Designing a minibinder against a J domain-containing protein

The target is a J domain-containing protein from Pseudomonadota.

Target sequence: MENLYAILGVAPNASDDEIKKVYRSLAMRYHPDRNQAPGAEARFKAVTKAYEILSDRAKREEYNQSVNHRIVLDAEAEAFELWRSLFALNGVNLPAN

Starting binder sequence: SRLYSGMEVYEIIFTFPKQFLEKARRKGLSNSEIERKIERLGPRAQRRFLRKVVEEAAEDPSLIPKLVDILLELIQ

Predicted starting complex, target first:
Amino acid sequence: MENLYAILGVAPNASDDEIKKVYRSLAMRYHPDRNQAPGAEARFKAVTKAYEILSDRAKREEYNQSVNHRIVLDAEAEAFELWRSLFALNGVNLPAN
Amino acid sequence: SRLYSGMEVYEIIFTFPKQFLEKARRKGLSNSEIERKIERLGPRAQRRFLRKVVEEAAEDPSLIPKLVDILLELIQ
Repeated sequence: MENLYAILGVAPNASDDEIKKVYRSLAMRYHPDRNQAPGAEARFKAVTKAYEILSDRAKREEYNQSVNHRIVLDAEAEAFELWRSLFALNGVNLPAN
Repeated sequence: SRLYSGMEVYEIIFTFPKQFLEKARRKGLSNSEIERKIERLGPRAQRRFLRKVVEEAAEDPSLIPKLVDILLELIQ
């Protein structure tokens, strides 16, 4: 289950400017011309997809409504996946198992 | 047994890893040392700890720094 704000590592109420700045930074960091590390291409694609949705006001609002209406059945499992994603943005890769 | 939306879970937890890493790095831990120490804790213990974070910080977000210190002690 992907959280687009977690993919970018920004607050859910982040401004359009903050989202753009973070996107430019992450896209540069993981761009395939600059980064051949395992997992970099997947991260670049995830960051780009997150930005495509969050940079469009209508798509962002639709996304926010879907996430706000989804009830989490297992909060610790949800938190664990978000935690792994956020650590990865800071260069710390935690295995799922 | 409170229910959470996906956004609520993220709002509760999103600052924790950055605050934790900031303190861990100030104590001289490298990224690879942090990875190894958390990995040794195991995914079940990580999930149990995160349940504590969600439950306590939902009620009082000012507890996040104390929970960060608890994790630092758990992995040391």

All structures and binding effects described here are computed predictions rather than experimental measurements.

Problem 1. The binder takes F to Y at position 14 and E to Q at position 35. Its F14 touches target A11, and E35 meets target V92 and N93. Does this affect binding?

Solution. It seems to: predicted binding improves, and this variant becomes the parent, the best design so far. Binder Y14 adds target V10, while Q35 keeps the old contacts, including a hydrogen bond to the N93 backbone that needs no charge. Either substitution could be responsible.

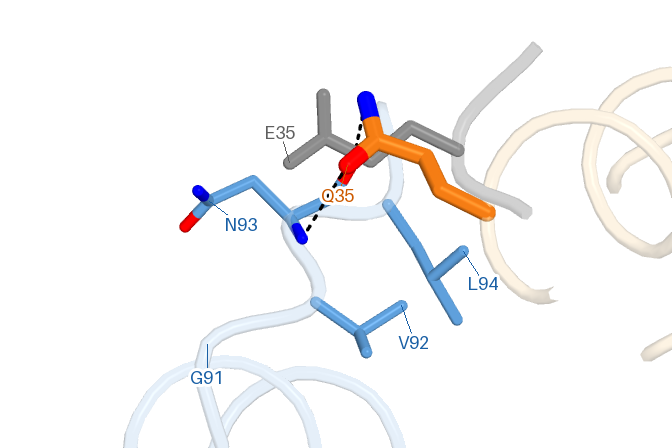
E to Q at position 35, with the old side chain gray, the new one orange, and target G91, V92, N93 and L94 blue. Dashes in these pictures mark polar contacts in a single prediction; the description keeps to bonds found in a majority of the models.

Problem 2. Binder Y10 lies against target N3, Y5, A6, P12 and L82 and hydrogen-bonds to the target backbone; binder E39 touches target P95. Report the expected outcome of Y to R at position 10 with E to Y at position 39.

Solution. Binding is likely to be greatly impaired, so the parent stays. The model cannot place this variant reliably. Burying a charge where an aromatic ring fitted is a plausible cause.

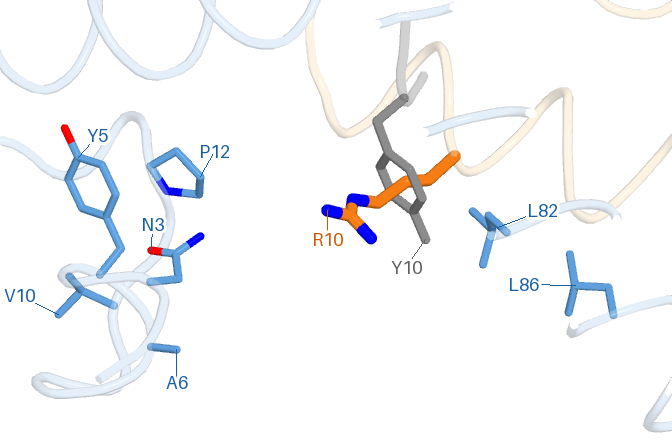
Y to R at position 10, among target N3, Y5, A6, P12 and L82.

Problem 3. Binder S5 touches target N68, and binder Y14 touches target V10 and A11. Is S to Q at position 5 with Y to T at position 14 likely to harm binding?

Solution. Yes, the predicted harm is severe, and neither is kept. No dependable complex emerges, though threonine may be too short to replace the ring.

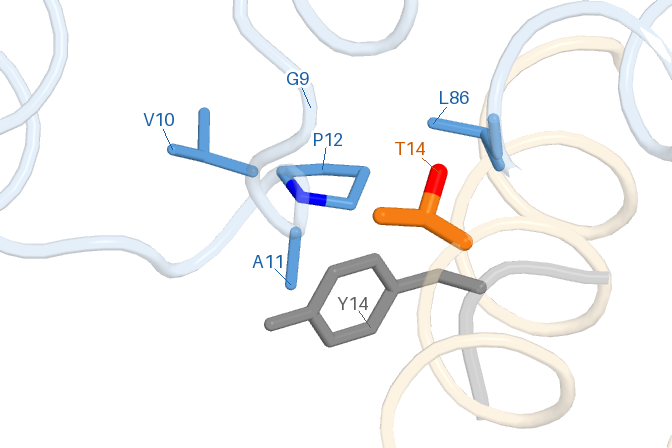
Y to T at position 14, near target V10 and A11.

Problem 4. Binder G6, starting the first helix, forms backbone hydrogen bonds with target V67 and R70. Binder I38, in the second, touches target W83, F87 and L94. Describe binding after G to A at position 6 and I to F at position 38.

Solution. The variant is predicted to bind more tightly and becomes the parent. Binder A6 keeps both bonds and now nestles against V67 and R70, while F38 meets the same three target residues. Alanine may steady the helix, and phenylalanine may fill the hydrophobic patch better, but their effects cannot be separated.

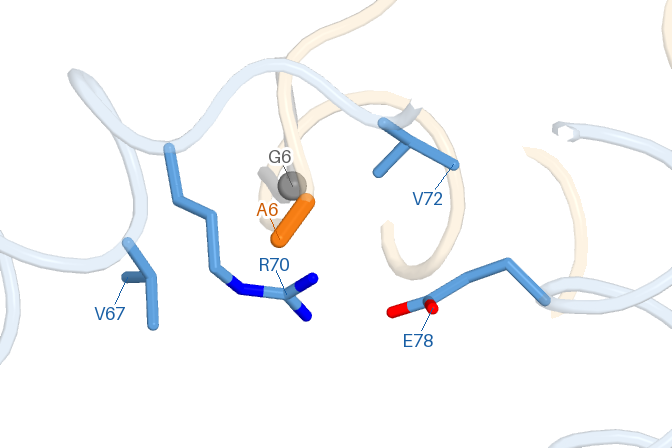
G to A at position 6, beside target V67 and R70.

Problem 5. Binder E11 grazes target P12, and binder K52 has no lasting target contact. State how E to K at position 11 with K to E at position 52 alters the interaction.

Solution. The predicted interaction is essentially unaltered, and the parent stays. Binder K11 rests on P12 and E52 stays clear of the target. Neither has a charged partner there, which may explain the tolerance.

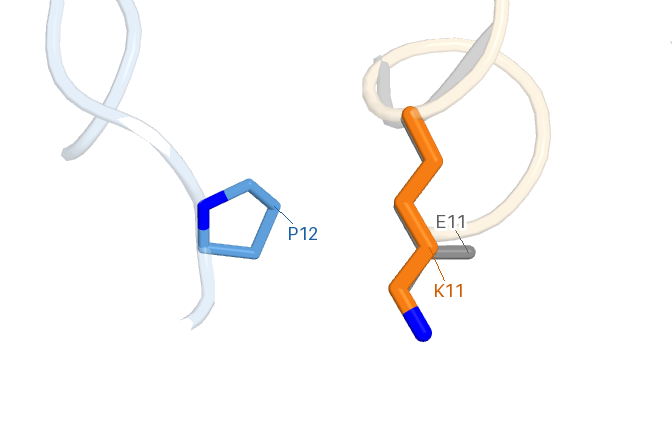
E to K at position 11, beside target P12.

Problem 6. Binder V9 sits against target V72, E78 and A79, and binder Q46 against target F80. Does V to R at position 9 with Q to K at position 46 affect binding?

Solution. It seems to: predicted binding weakens sharply, and both are dropped. The variant has no trustworthy placement. Arginine may be too long for valine's largely nonpolar niche, despite the nearby glutamate.

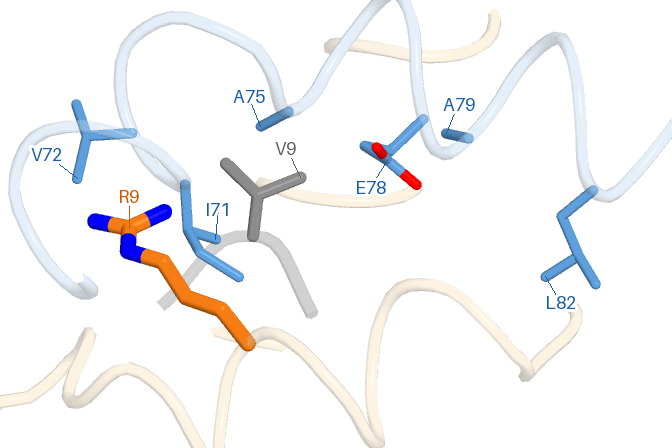
V to R at position 9, among target V72, E78 and A79.

Problem 7. Binder S5, in the opening loop, touches target N68; binder P43, in the third helix, touches target N97. Report the expected outcome of S to L at position 5 with P to V at position 43.

Solution. Binding is likely much impaired, and the parent stands. Binder V43 adds target F80 and P95, while L5 shifts to target V72, A75 and E78. Binder Y4 loses its backbone bond to V72, suggesting that leucine pulls the loop out of register.

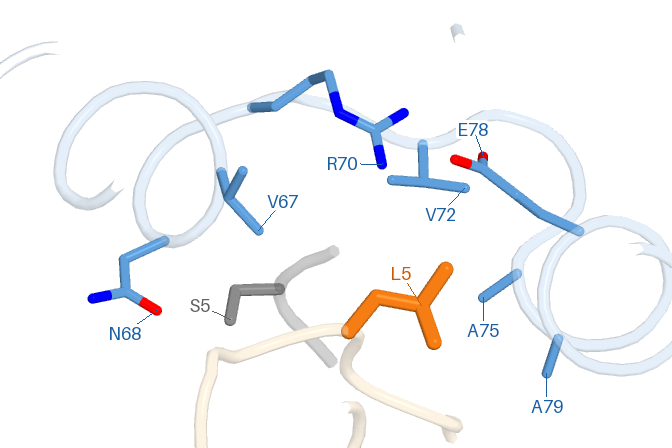
S to L at position 5, with target N68, V72, A75 and E78.

Problem 8. Binder M7 contacts target Y5, P12, N64, V67 and N68, and binder Y14 contacts target A11 and P12. Is M to W at position 7 with Y to F at position 14 likely to be harmful?

Solution. Yes, predicted binding falls, so neither is kept. Binder F14 touches target G9, V10 and A11. Binder W7 retains only P12, N64 and V67, and positions 6 and 7 both lose backbone bonds to V67. The rigid indole may fit less well than flexible methionine.

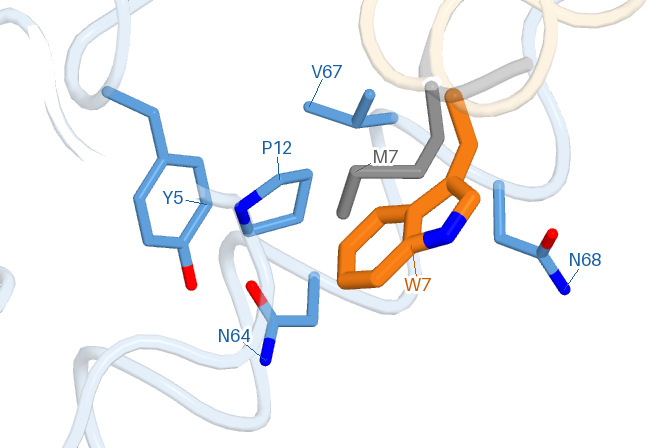
M to W at position 7, among target P12, N64 and V67.

Problem 9. Binder Y14 rests on target A11 and P12, and binder Q46 on target F80. Describe binding after Y to M at position 14 and Q to H at position 46.

Solution. The variant is predicted to bind more weakly and is set aside. Binder H46 keeps F80 and hydrogen-bonds to target W83, but M14 reaches only A11. Losing the ring's broad surface may outweigh the new bond.

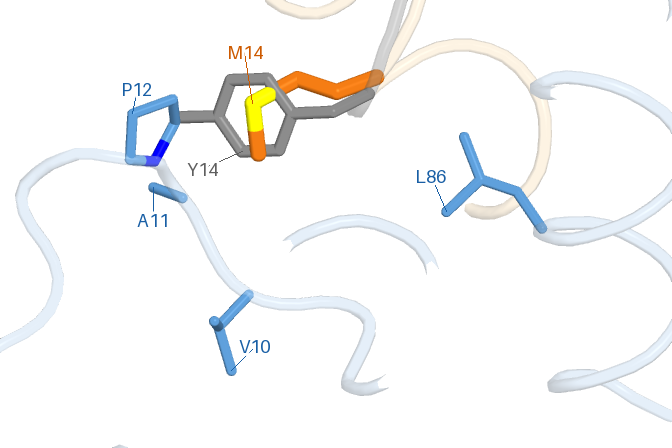
Y to M at position 14, near target A11 and P12.

Problem 10. Binder Y4 touches target A75 and pairs backbones with target V72. Binder R47 touches target F80 and forms a salt bridge with target E76. State how Y to T at position 4 with R to N at position 47 alters the interaction.

Solution. The predicted interaction is greatly diminished, and the parent stays. The modelled complex is too uncertain to interpret, although asparagine cannot form a salt bridge and threonine offers less surface than tyrosine.

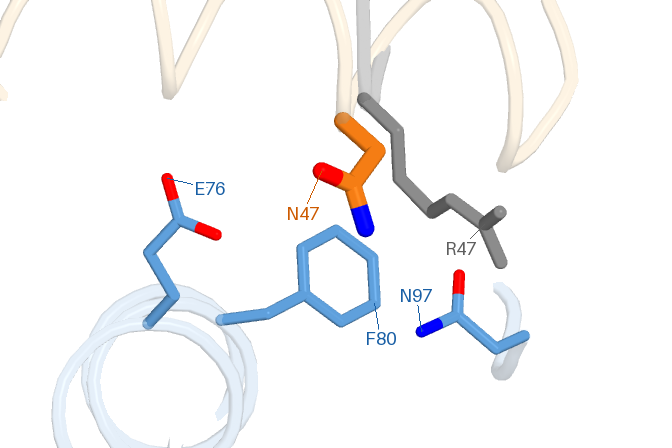
R to N at position 47, near target E76 and F80.

Problem 11. Binder P17, within the first helix, touches target L86 and F87; binder E39 touches target P95. Does P to R at position 17 with E to A at position 39 affect binding?

Solution. It seems to: predicted binding improves, making this the new parent. Binder R17 keeps both contacts, adds target W83, and hydrogen-bonds to target N90 and the L86 backbone. Binder A39 makes no stable contact. Arginine's reach and the removal of a helix-disrupting proline are plausible reasons, though neither substitution is tested alone.

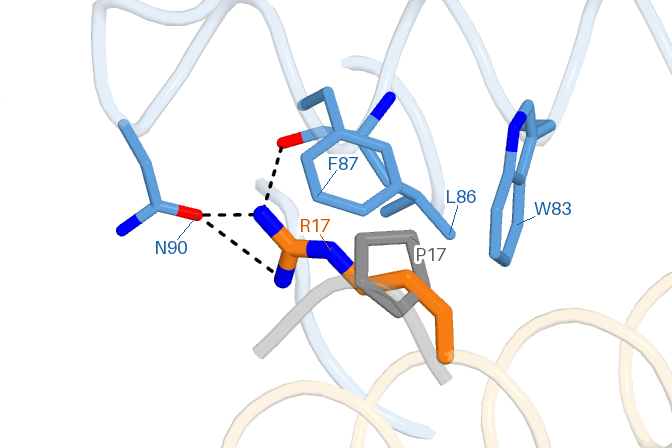
P to R at position 17, with target W83, L86, F87 and N90.

Problem 12. Binder R17 bonds to target L86 and N90, while binder Q35 touches target V92 and bonds to the target's N93 backbone. Report the expected outcome of R to K at position 17 with Q to L at position 35.

Solution. Binding is likely to be severely impaired, and both are discarded. Binder K17 keeps its packing and the N90 bond but loses the L86 backbone bond. Binder L35 touches target F87 and V92 but gives up N93. The lost hydrogen bonds may explain the drop, which occurs although charge is conserved.

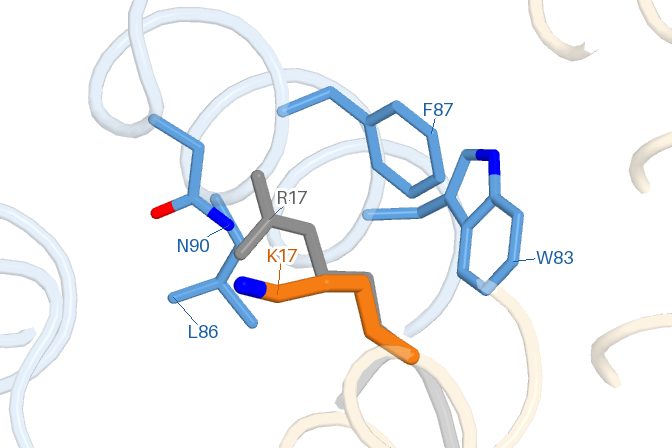
R to K at position 17, with target L86 and N90.

Problem 13. Binder Y10 is surrounded by target side chains and bonds to the backbone of target Y5, A6 and V10. Binder R51 touches target E76. Is Y to R at position 10 with R to N at position 51 likely to be harmful?

Solution. Yes, a large loss is predicted, and the parent remains. Binder N51 still touches E76. Binder R10 bonds to target N3 but forfeits tyrosine's backbone bonds and lies near the like charge of target R70. Together with trial 2, this suggests that arginine suits the site poorly.

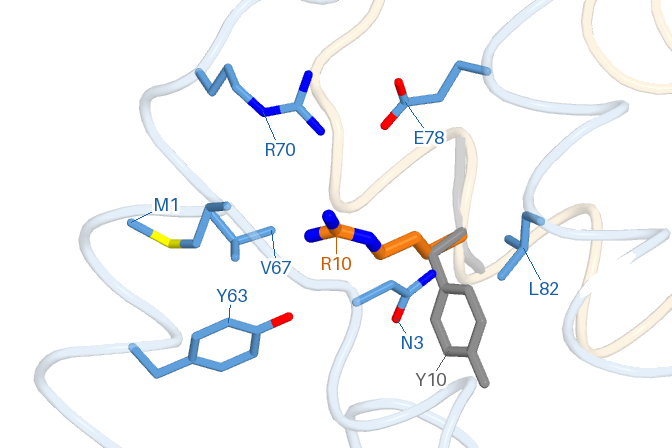
Y to R at position 10, with target N3, V67, R70 and L82.

Problem 14. Binder Y4 leans on target A75 and bonds to target V72; binder I34 only brushes target F87 and V92. Describe binding after Y to R at position 4 and I to V at position 34.

Solution. The variant is predicted to bind far more weakly and is dropped. Binder R4 keeps the backbone bond but loses A75, V34 has no persistent contact, and R17 loses its bond to target N90. As in trial 10, the ring at position 4 may be needed to seat the loop.

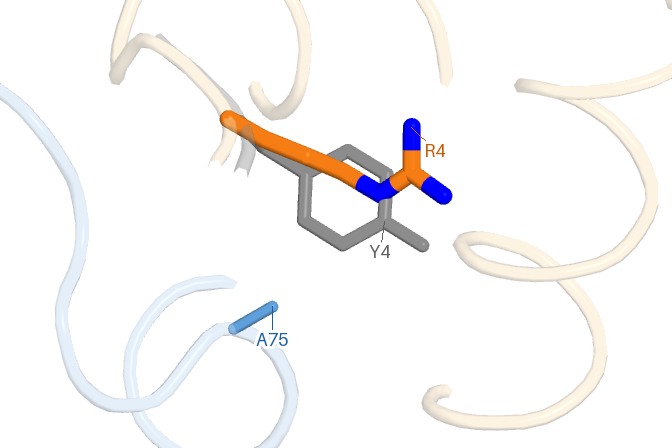
Y to R at position 4, beside target A75.

Problem 15. In the binder's third helix, L50 lies against target A79, F80 and W83, and V54 skims A79. State how L to I at position 50 with V to S at position 54 alters the interaction.

Solution. The predicted interaction is diminished, so the parent stays. Binder S54 still skims A79, but I50 loses F80. Branching closer to the backbone may fit this aromatic surface less well.

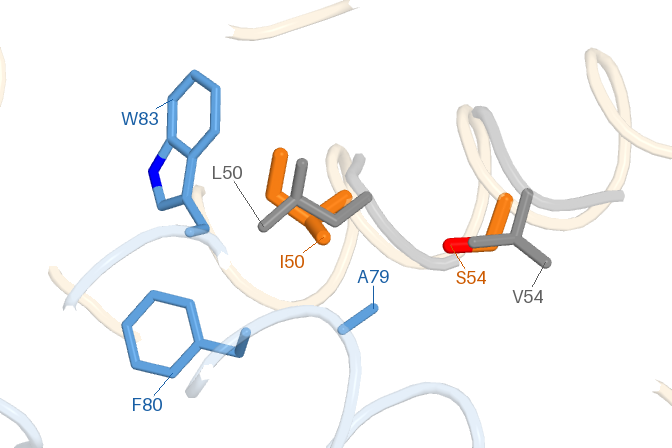
L to I at position 50 and V to S at position 54, with target A79, F80 and W83.

Problem 16. Binder F16 contacts target W83, and binder L21 lightly touches target F87 and N90. Does F to L at position 16 with L to M at position 21 affect binding?

Solution. It doesn't appear to: predicted binding is comparable, and the parent is retained. Binder L16 still meets W83, and M21 settles against F87 and N90. Both positions seem to accept another hydrophobic side chain.

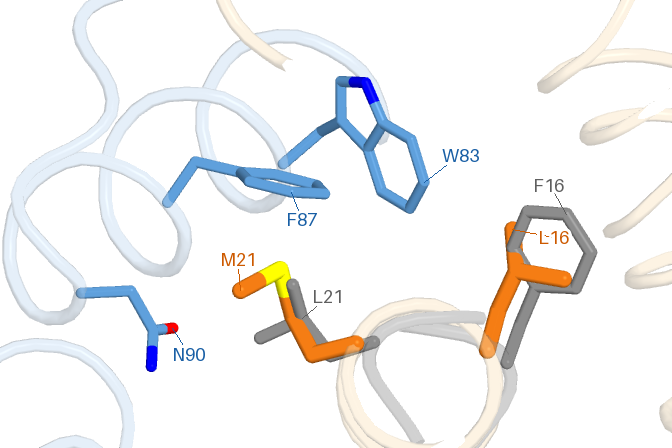
F to L at position 16 and L to M at position 21, with target W83, F87 and N90.

The best design comes from trial 11 and carries the substitutions of trials 1, 4 and 11. It has a confidently modelled interface and is predicted to bind far better than the start.

Final binder sequence: SRLYSAMEVYEIIYTFRKQFLEKARRKGLSNSEIQRKFARLGPRAQRRFLRKVVEEAAEDPSLIPKLVDILLELIQ

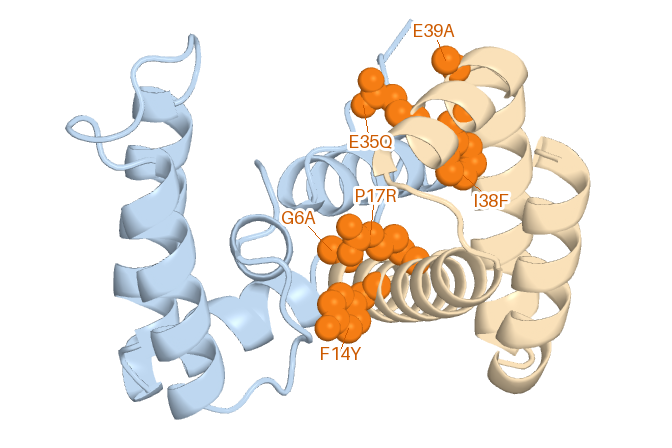
The final complex, with the target pale blue, the binder pale orange and side chains that differ from the start as orange spheres.

The predictions favor a binder whose opening loop and first helix pair with the target backbone at V67, R70 and V72. In the binder, that goes with tyrosine at 4, small residues at 5 and 6, flexible methionine at 7 and compact valine at 9. Tyrosine at 10 combines packing with bonds to the target backbone, and tyrosine at 14 covers target V10 and A11.

The target's F80, W83 and F87 call for hydrophobic partners, supplied by binder I13, F16, F20, F38 and L50. Nearby, the predictions favor binder R17 and Q35, which hydrogen-bond to the target backbone, and R47 beside target E76. Binder positions 11, 16, 21 and 52 appear more forgiving.

Because substitutions come in pairs, each preference is an inference. The predictions argue against arginine at binder positions 4, 9 or 10, larger residues at 5 or 7, losing the ring at 14, isoleucine at 50, and giving up the hydrogen bonds made from 17 and 35.